# Fitting an antibody around a tryptophan and its acidic neighbours

A lone tryptophan, on strands dotted with valines and glutamates, marked the binding site on the target, a DUF4926 domain-containing protein from Methylobacterium. The structures and binding outcomes described here all came from computation, not experiment.

Target sequence: MPTTFVLAPDAPLAIRELDTARLLLEVTDDEGREVPAGSVGTVVGVWNQGEAYEVEFVTPFQALATVESGQLVRVSEATP

Starting antibody Fv: VH: EVQLVESGGGVVQPGRSLRLSCAASGFNFKHKPMHWVRQAPGKGPEWVAVISKSGNLTHSADSVKGRFTISRDNSFNTLYLQMNSLGPEDTAVYYCARLIIYRLFLLLPDEDYFWGQGTLVTVSS VL: QSVLTQPPSVSGAPGQRVTISCTGSSSNLVDRSPVHWYQQLPGRAPKLLIFDNDKRASGVPDRFSGSKSGTSASLAITGLQTEDEAYYYCQSGPYNSQDEVFGGGTKVTVL

The two are predicted to dock like this:
């Protein structure tokens, strides 16, 4: 890890590559389709230490979208 | 057929600037992240920068951070690299490329991962 | 600093097998991230050969194969042919980053 920071007891865990994440808001995918809020996908890229994420969805349809930091929450831990 | 055609290279003095362009065709450029990669004579490639499909997010190698700016114009299918404060260490062939960098579980291997033929930048006094 | 280390050269006679190693400087590279391989013929841009550790790009003969174990990846060329004489580069990005790293390259010489 290039950066270490102090976590408060109630701070959310950082989202990392290969984490599962859930959308908080509808986002537009790379093809211009809308991926609904609540959709769950896999983080396949991390921009600028968490400024944004590339997220791959299978449901409701196969999609790839760039999702800003405040638009998703982590659901599970990264797989080593 | 996918084509990436770089231009704007040349010989410049140290401390000067150059702007490189890359004309893209044969694929859906506006939906793809794009990269600049350089290769100094006799050396391996060195990644320079990446830009998101919208142009809103960029990331650069430490060796060029603060001096080089990647940008794009999706209405003209063109990628740019603004290079400021050039030094001899920046002498290289500069390639416009789409690198395979995401762990996309659904992505099929295809021609969308492609390099241009490059444009030479020489920084010498 | 993330570094991918390759031998500078390997050689073999036609029909032989050669291997090229690519070793990451930390577990965040190679071990935790996919490895891709490129072939660069003289005067040409690099061309994708192997992606995602062991998958061949379209049109690449099955005598090219990739594998990895721990922080080390390997490209193997079996049935070596004169047209295989080229430089070969590995690529990997550190886990959880948009950085990309290339190896310094390996020249394959066909004797």
């Amino acid at each position: 890890m290039p950066t270490t920071f102090v976590l408060a007891p109630d701070a959310p865990l950082a989202i990392r590559e290969l984490d599962t994440a859930r959308l908080l808001l509808e986002v537009t995918d790379d093809e211009g389709r809308e991926v609904p809020a609540g959709s769950v996908g896999t983080v396949v890229g991390v921009w600028n230490q968490g400024e944004a994420y590339e997220v791959e969805f299978v449901t409701p349809f196969q999609a790839l979208a760039t999702v800003e930091s405040g638009q998703l929450v982590r659901v599970s831990e990264a797989t080593p | 057929e996918v084509q990436l055609v770089e231009s704007g290279g040349g010989v410049v003095q140290p401390g000067r600037s150059l702007r490189l362009s890359c004309a893209a065709s044969g694929f859906n450029f506006k939906h793809k992240p794009m990269h600049w990669v350089r290769q100094a004579p006799g050396k391996g490639p060195e990644w320079v920068a990446v830009i998101s499909k919208s142009g809103n997010l960029t990331h650069s190698a430490d060796s060029v951070k603060g001096r080089f700016t990647i940008s794009r114009d999706n209405s003209f299918n063109t990628l740019y690299l603004q290079m400021n404060s050039l030094g001899p260490e920046d002498t290289a062939v500069y390639y416009c490329a789409r690198l395979i960098i995401y762990r996309l579980f659904l992505l099929l291997p295809d021609e969308d991962y492609f390099w241009g033929q490059g444009t030479l930048v020489t920084v010498s006094s | 600093q993330s570094v991918l280390t390759q031998p500078p050269s390997v050689s073999g006679a036609p029909g032989q097998r050669v291997t090229i190693s690519c070793t990451g400087s930390s577990s965040n590279l190679v071990d935790r991230s996919p490895v891709h391989w490129y072939q660069q013929l003289p005067g040409r841009a690099p061309k994708l050969l192997i992606f995602d550790n062991d998958k061949r790009a379209s049109g690449v003969p099955d005598r090219f194969s990739g594998s990895k174990s721990g922080t080390s990846a390997s490209l193997a060329i079996t049935g070596l042919q004169t047209e295989d004489e080229a430089y070969y580069y590995c690529q990997s990005g550190p886990y959880n980053s948009q950085d990309e790293v290339f190896g310094g390259g390996t020249k394959v010489t066909v004797l």

Antibody residues carry the label HC (heavy chain) or LC (light chain), numbered sequentially along each chain; unlabelled residues belong to the target. Each step mutated the template, the best design so far.

## The CDR-H2 and CDR-L3 flanks

Step 1 combined HC K53W with LC Y95H. HC Lys53 had formed a salt bridge with Asp30 and a hydrogen bond with Thr66, while LC Tyr95 lay against Arg16 and Glu17, bonding to the latter's backbone. Predicted binding was sharply reduced. Both replacements only grazed the target, so losing polar anchors on two loops probably explained the drop.

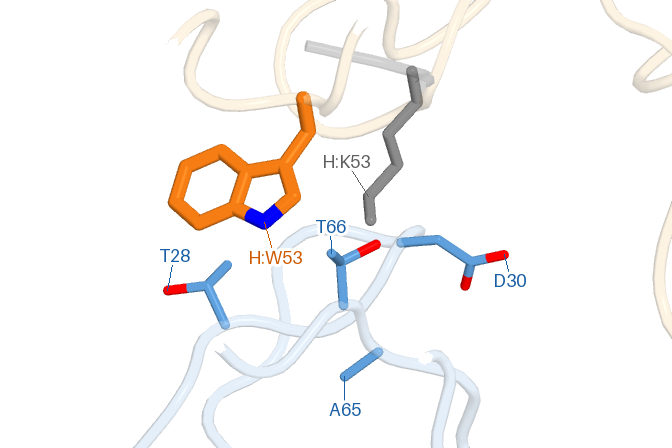
HC K53W near Thr28, Asp30 and Thr66, with the old side chain gray, the new one orange and target residues blue. In every panel, a dashed line is a polar contact in that particular model; the text follows the consensus of the predictions, so the two can differ.

Step 2 made LC N96G, S97G and Q98H. LC Asn96 had touched Arg16 and Val46 and hydrogen-bonded to Glu17, LC Ser97 had brushed Glu17 and Val46, and LC Gln98 had rested on Trp47. The trio was predicted to diminish binding. LC His98 still met Trp47 and LC Gly96 gained a backbone bond to Val44, but bonds to Glu17 disappeared. Adjacent glycines may have left the loop too flexible.

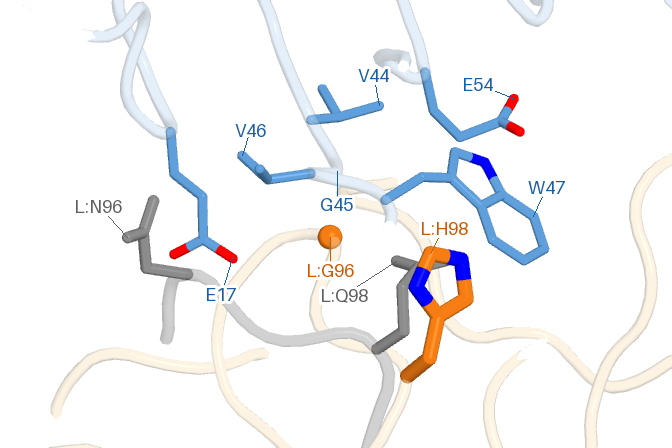
LC N96G and Q98H near Glu17, Val44 and Trp47, with the old binder overlaid on the new pose.

In step 3, HC I51P and L57I accompanied LC N96K. HC Ile51 had skimmed Trp47, HC Leu57 had nestled against Trp47, Glu51 and Ala52, and LC Asn96 had held Glu17. Predicted binding was reduced. HC Ile57 contacted Glu51 and Glu68 instead, and LC Lys96 made no bonds to Glu17. Either change, or proline's backbone constraint, could have contributed.

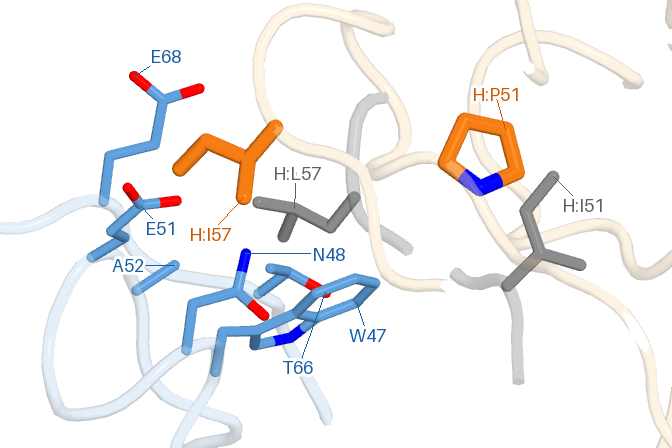
HC L57I and I51P beside Trp47, Glu51, Ala52 and Glu68.

Step 4 replaced two partners of Arg16 and Glu17 through LC Y95F and N96G. This left predicted binding essentially unchanged, and the template stayed. LC Phe95 leaned on Glu17 and Leu18, LC Gly96 bonded to the Val46 backbone, and CDR-H3 gained contacts. These gains plausibly offset lost hydrogen bonds to Glu17 and Asn48.

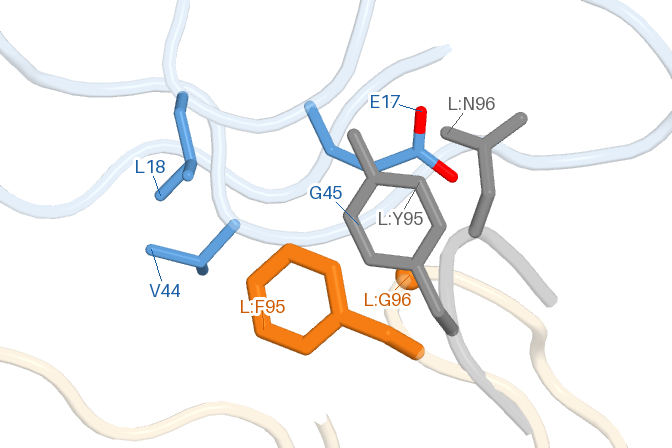
LC N96G and Y95F near Glu17, Leu18 and Val44, with the old binder overlaid on the new pose.

## CDR-H3 and the strand surface

Step 5 introduced HC F105L and L106V with LC Y95N. HC Phe105 had covered Thr42, Val44 and Glu56, both HC backbones had bonded to Glu56, and LC Tyr95 had engaged Arg16 and Glu17. Together, the mutations were predicted to diminish binding. The Glu56 bonds survived and HC Val106 reached Val58 and Gln62, but LC Asn95 scarcely met Glu17. Removing two aromatic rings may have outweighed the new packing.

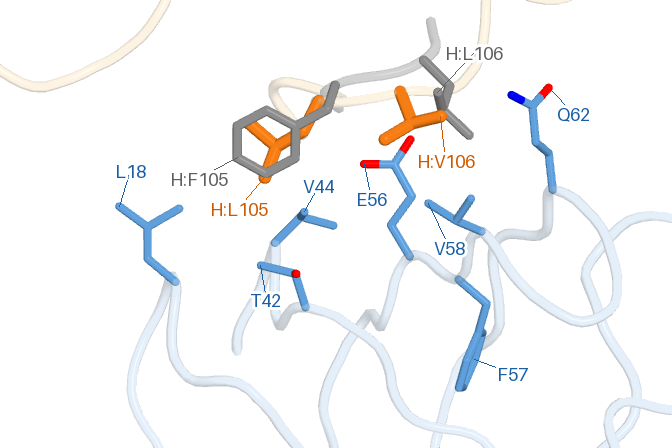
HC F105L and L106V among Thr42, Val44, Glu56, Val58 and Gln62.

Step 6 paired HC L57F, beside Trp47, with HC R103N, where arginine had touched Leu18 and formed a salt bridge with Glu17. Predicted binding was reduced. HC Phe57 kept the leucine's partners and added Glu68, but neighbouring bonds to Asn48 vanished, and HC Asn103 found no lasting contact. The missing charge pair and hydrogen bonds were likely costs.

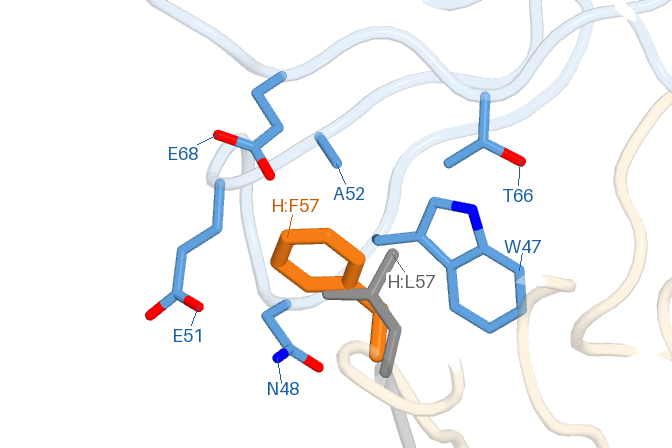
HC L57F beside Trp47, Glu51, Ala52 and Glu68.

Step 7 exchanged two leucines through HC L57I and L104D. The first had contacted Trp47, Glu51 and Ala52, the second Leu64. The pair was predicted to diminish binding greatly. No reliable bound arrangement emerged, so contacts could not explain the result, although a new negative charge would be expected to suit this acidic, partly hydrophobic surface poorly.

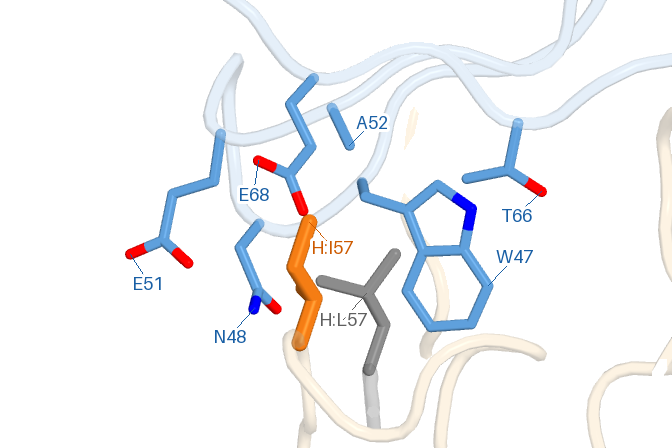
HC L57I with Trp47, Asn48, Glu51 and Ala52.

Step 8 brought together HC I51L, HC L106Y and LC Y95N. The old residues had, respectively, grazed Trp47, bonded to Glu56 through the backbone, and engaged Arg16 and Glu17. Predicted binding was reduced. HC Tyr106 added packing against Glu56 and Val58, while LC Asn95 nearly let go of Glu17. As in step 5, extra CDR-H3 contact apparently could not cover losses elsewhere.

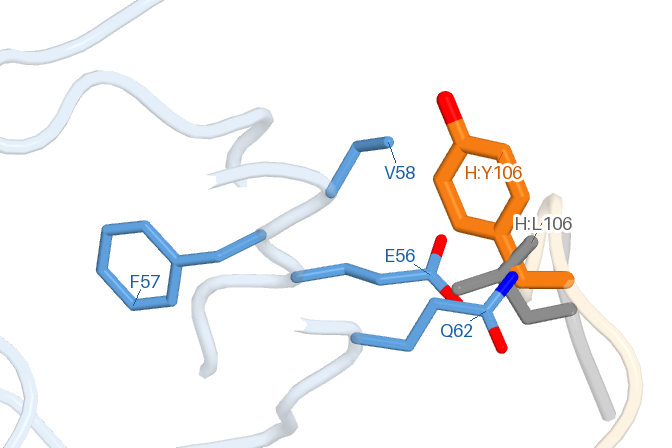
HC L106Y next to Glu56, Phe57, Val58 and Gln62.

In step 9, HC L106V altered a backbone partner of Glu56, and LC Q98T a side chain resting on Trp47. Predicted binding was strongly reduced. Neither replacement held a steady contact. Since HC Val106 had engaged the target in step 5, its fit seemed to depend on the accompanying mutations.

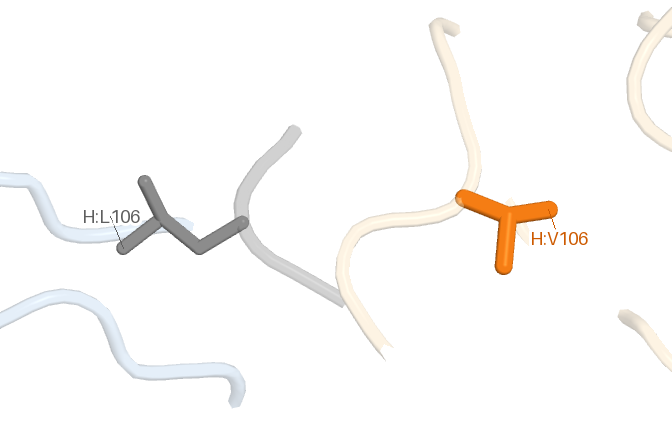
HC L106V, with the old binder overlaid on the new pose.

## The acidic patches around Trp47

Step 10 made HC S52R and L106N, at positions that had touched Trp47 and bonded to Glu56, respectively. The combination was predicted to diminish binding. HC Arg52 formed salt bridges with Asp30 and Glu54, but the antibody shifted, HC Val50 left Trp47, and HC Asn106 lost Glu56. The new charge pairs may have come at the expense of the existing fit.

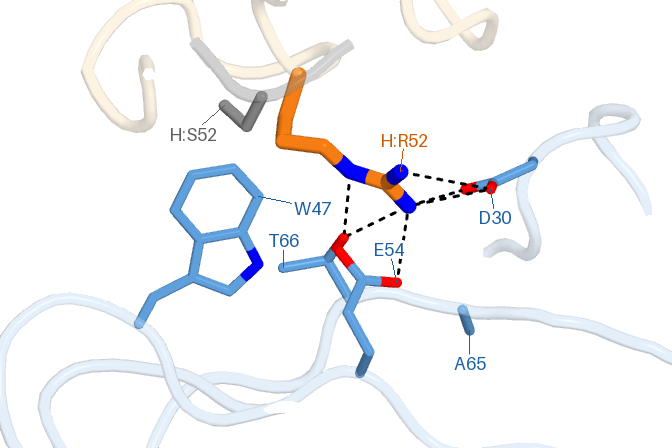
HC S52R among Asp30, Trp47 and Glu54.

Step 11, still working from the starting design, introduced HC P33K in CDR-H1 and LC G93K in CDR-L3. Neither original residue had touched the target consistently. Predicted binding was improved, and this design became the template. HC Lys33 lay against Trp47 and paired with Glu54, LC Lys93 paired with Glu17, and HC Leu104 gained contacts with Thr42 and Glu56. Adding complementary charge at unused positions probably helped, though neither lysine was tested alone.

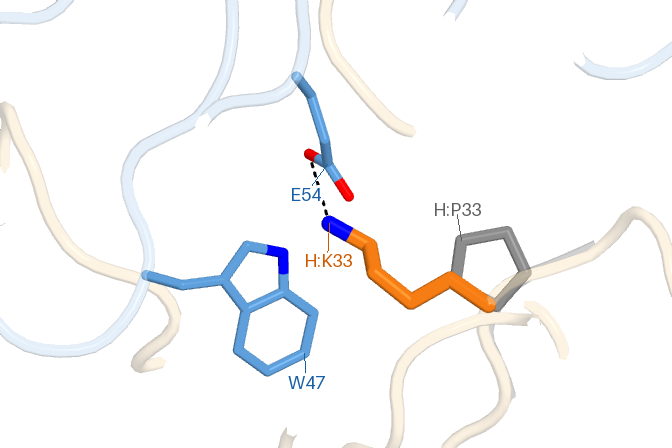
HC P33K beside Trp47 and Glu54.

Step 12 combined HC H31Y, HC Y102F and LC Q98V. HC His31 had contacted Asp30 and Glu31, HC Tyr102 had covered Leu18 and Val44, and LC Gln98 had met Trp47. The set was predicted to boost binding and was carried forward. HC Tyr31 extended to Gly32, HC Phe102 added Glu17, and LC Val98 sat against Gly45 and Trp47. LC Ser97 and LC Val98 both bonded backbone to backbone with Val46. Closer packing and this strand-like pairing may have outweighed the loss of HC Lys33's salt bridge.

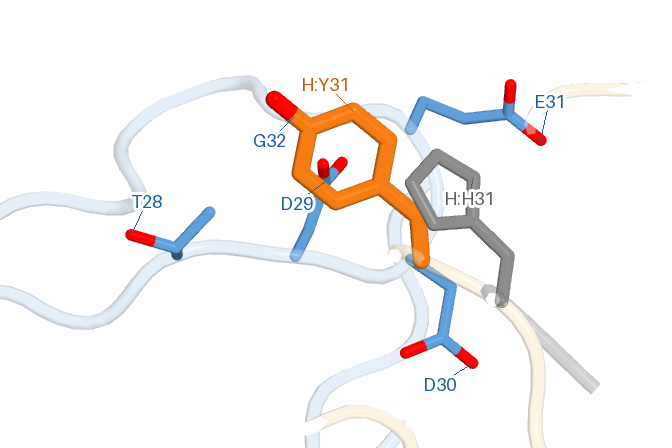
HC H31Y alongside Asp30, Glu31 and Gly32.

## The light chain at Glu17

Step 13 made HC N56R with LC R32Y and N96G. HC Asn56 had brushed Glu68, LC Arg32 had lacked a steady partner, and LC Asn96 had contacted Arg16, Glu17 and Val46. Predicted binding was about unchanged, so the template was retained. HC Arg56 formed salt bridges with Glu51 and Glu68, and LC Tyr32 engaged Glu17 and Leu18. Packing lost at LC Gly96 and HC Phe102 perhaps cancelled those gains.

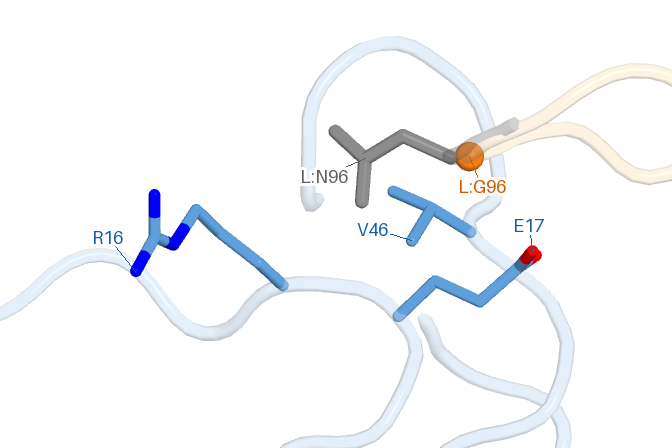
LC N96G near Arg16, Glu17 and Val46.

In step 14, LC Y95I and N96G removed two side chains that had bonded to the Glu17 backbone. They were predicted to diminish binding. LC Ile95 still touched Glu17, and LC Gly96 kept its own backbone bond to it. Given the neutral result with phenylalanine in step 4, albeit on an earlier template, the missing aromatic ring was the likelier cause.

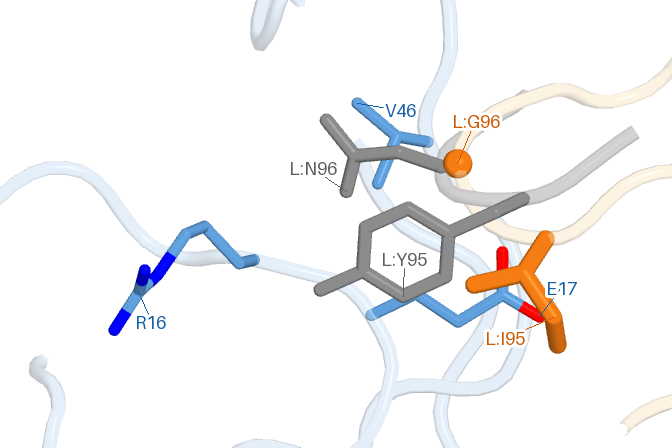
LC N96G and Y95I beside Arg16, Glu17 and Val46.

Step 15 paired HC S54N, at a position without lasting contact, with LC N96G, facing Arg16, Glu17 and Val46. Predicted binding was effectively unchanged, and neither mutation was kept. HC Asn54 stayed unengaged, while LC Gly96 preserved its backbone bond to Glu17. The LC Asn96 side chain therefore seemed dispensable despite its contacts.

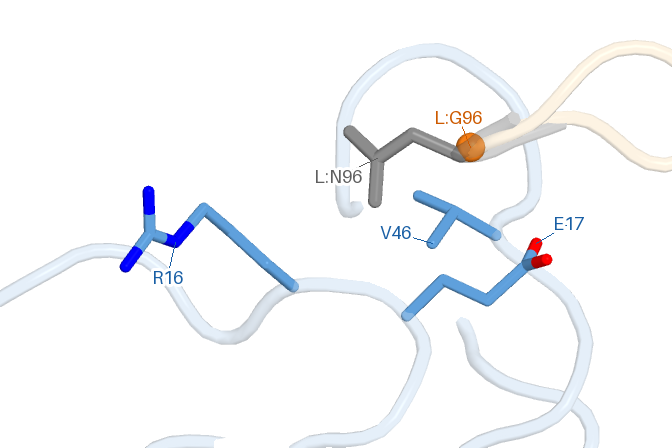
LC N96G facing Arg16, Glu17 and Val46.

## The interface as a whole

The best design came from step 12 and carried HC H31Y, P33K and Y102F with LC G93K and Q98V. Its predicted binding was greatly improved over the start.

Final sequence: VH: EVQLVESGGGVVQPGRSLRLSCAASGFNFKYKKMHWVRQAPGKGPEWVAVISKSGNLTHSADSVKGRFTISRDNSFNTLYLQMNSLGPEDTAVYYCARLIIFRLFLLLPDEDYFWGQGTLVTVSS VL: QSVLTQPPSVSGAPGQRVTISCTGSSSNLVDRSPVHWYQQLPGRAPKLLIFDNDKRASGVPDRFSGSKSGTSASLAITGLQTEDEAYYYCQSKPYNSVDEVFGGGTKVTVL

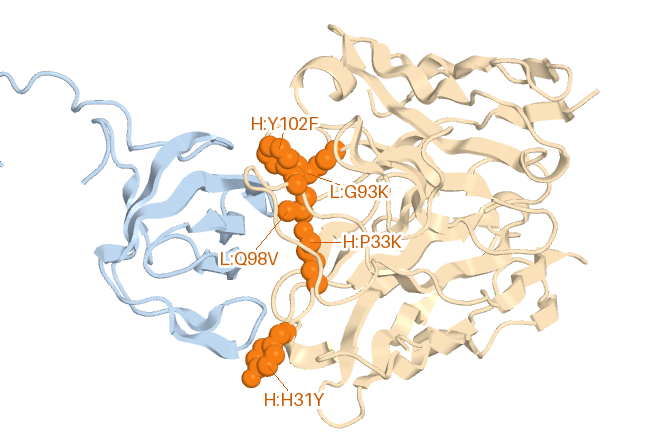
The final complex, with the target pale blue, the binder pale orange and mutated side chains as orange spheres.

The predictions favored a snug surround for Trp47, supplied by HC Val50, HC Ser52, HC Leu57 and LC Val98, and hydrophobic cover for Leu18 and Val44 from HC Phe102 and HC Leu104. Backbone bonds tied CDR-H3 to Glu56 and CDR-L3 to Val46. Aromatic rings suited HC positions 31 and 105, and LC position 95 appeared to need tyrosine or phenylalanine.

Positive charge was favored where it preserved the fit: HC Lys53 at Asp30, HC Lys32 at Glu31 and LC Lys93 at Glu17. HC Lys33 arrived in a favorable pair, but its salt bridge did not persist. With the caveat that mutations always came in groups, the predictions argued against an acid at HC position 104, bulky replacements at HC positions 52 and 53, swapping the leucines at HC positions 57 and 106, and consecutive glycines in CDR-L3.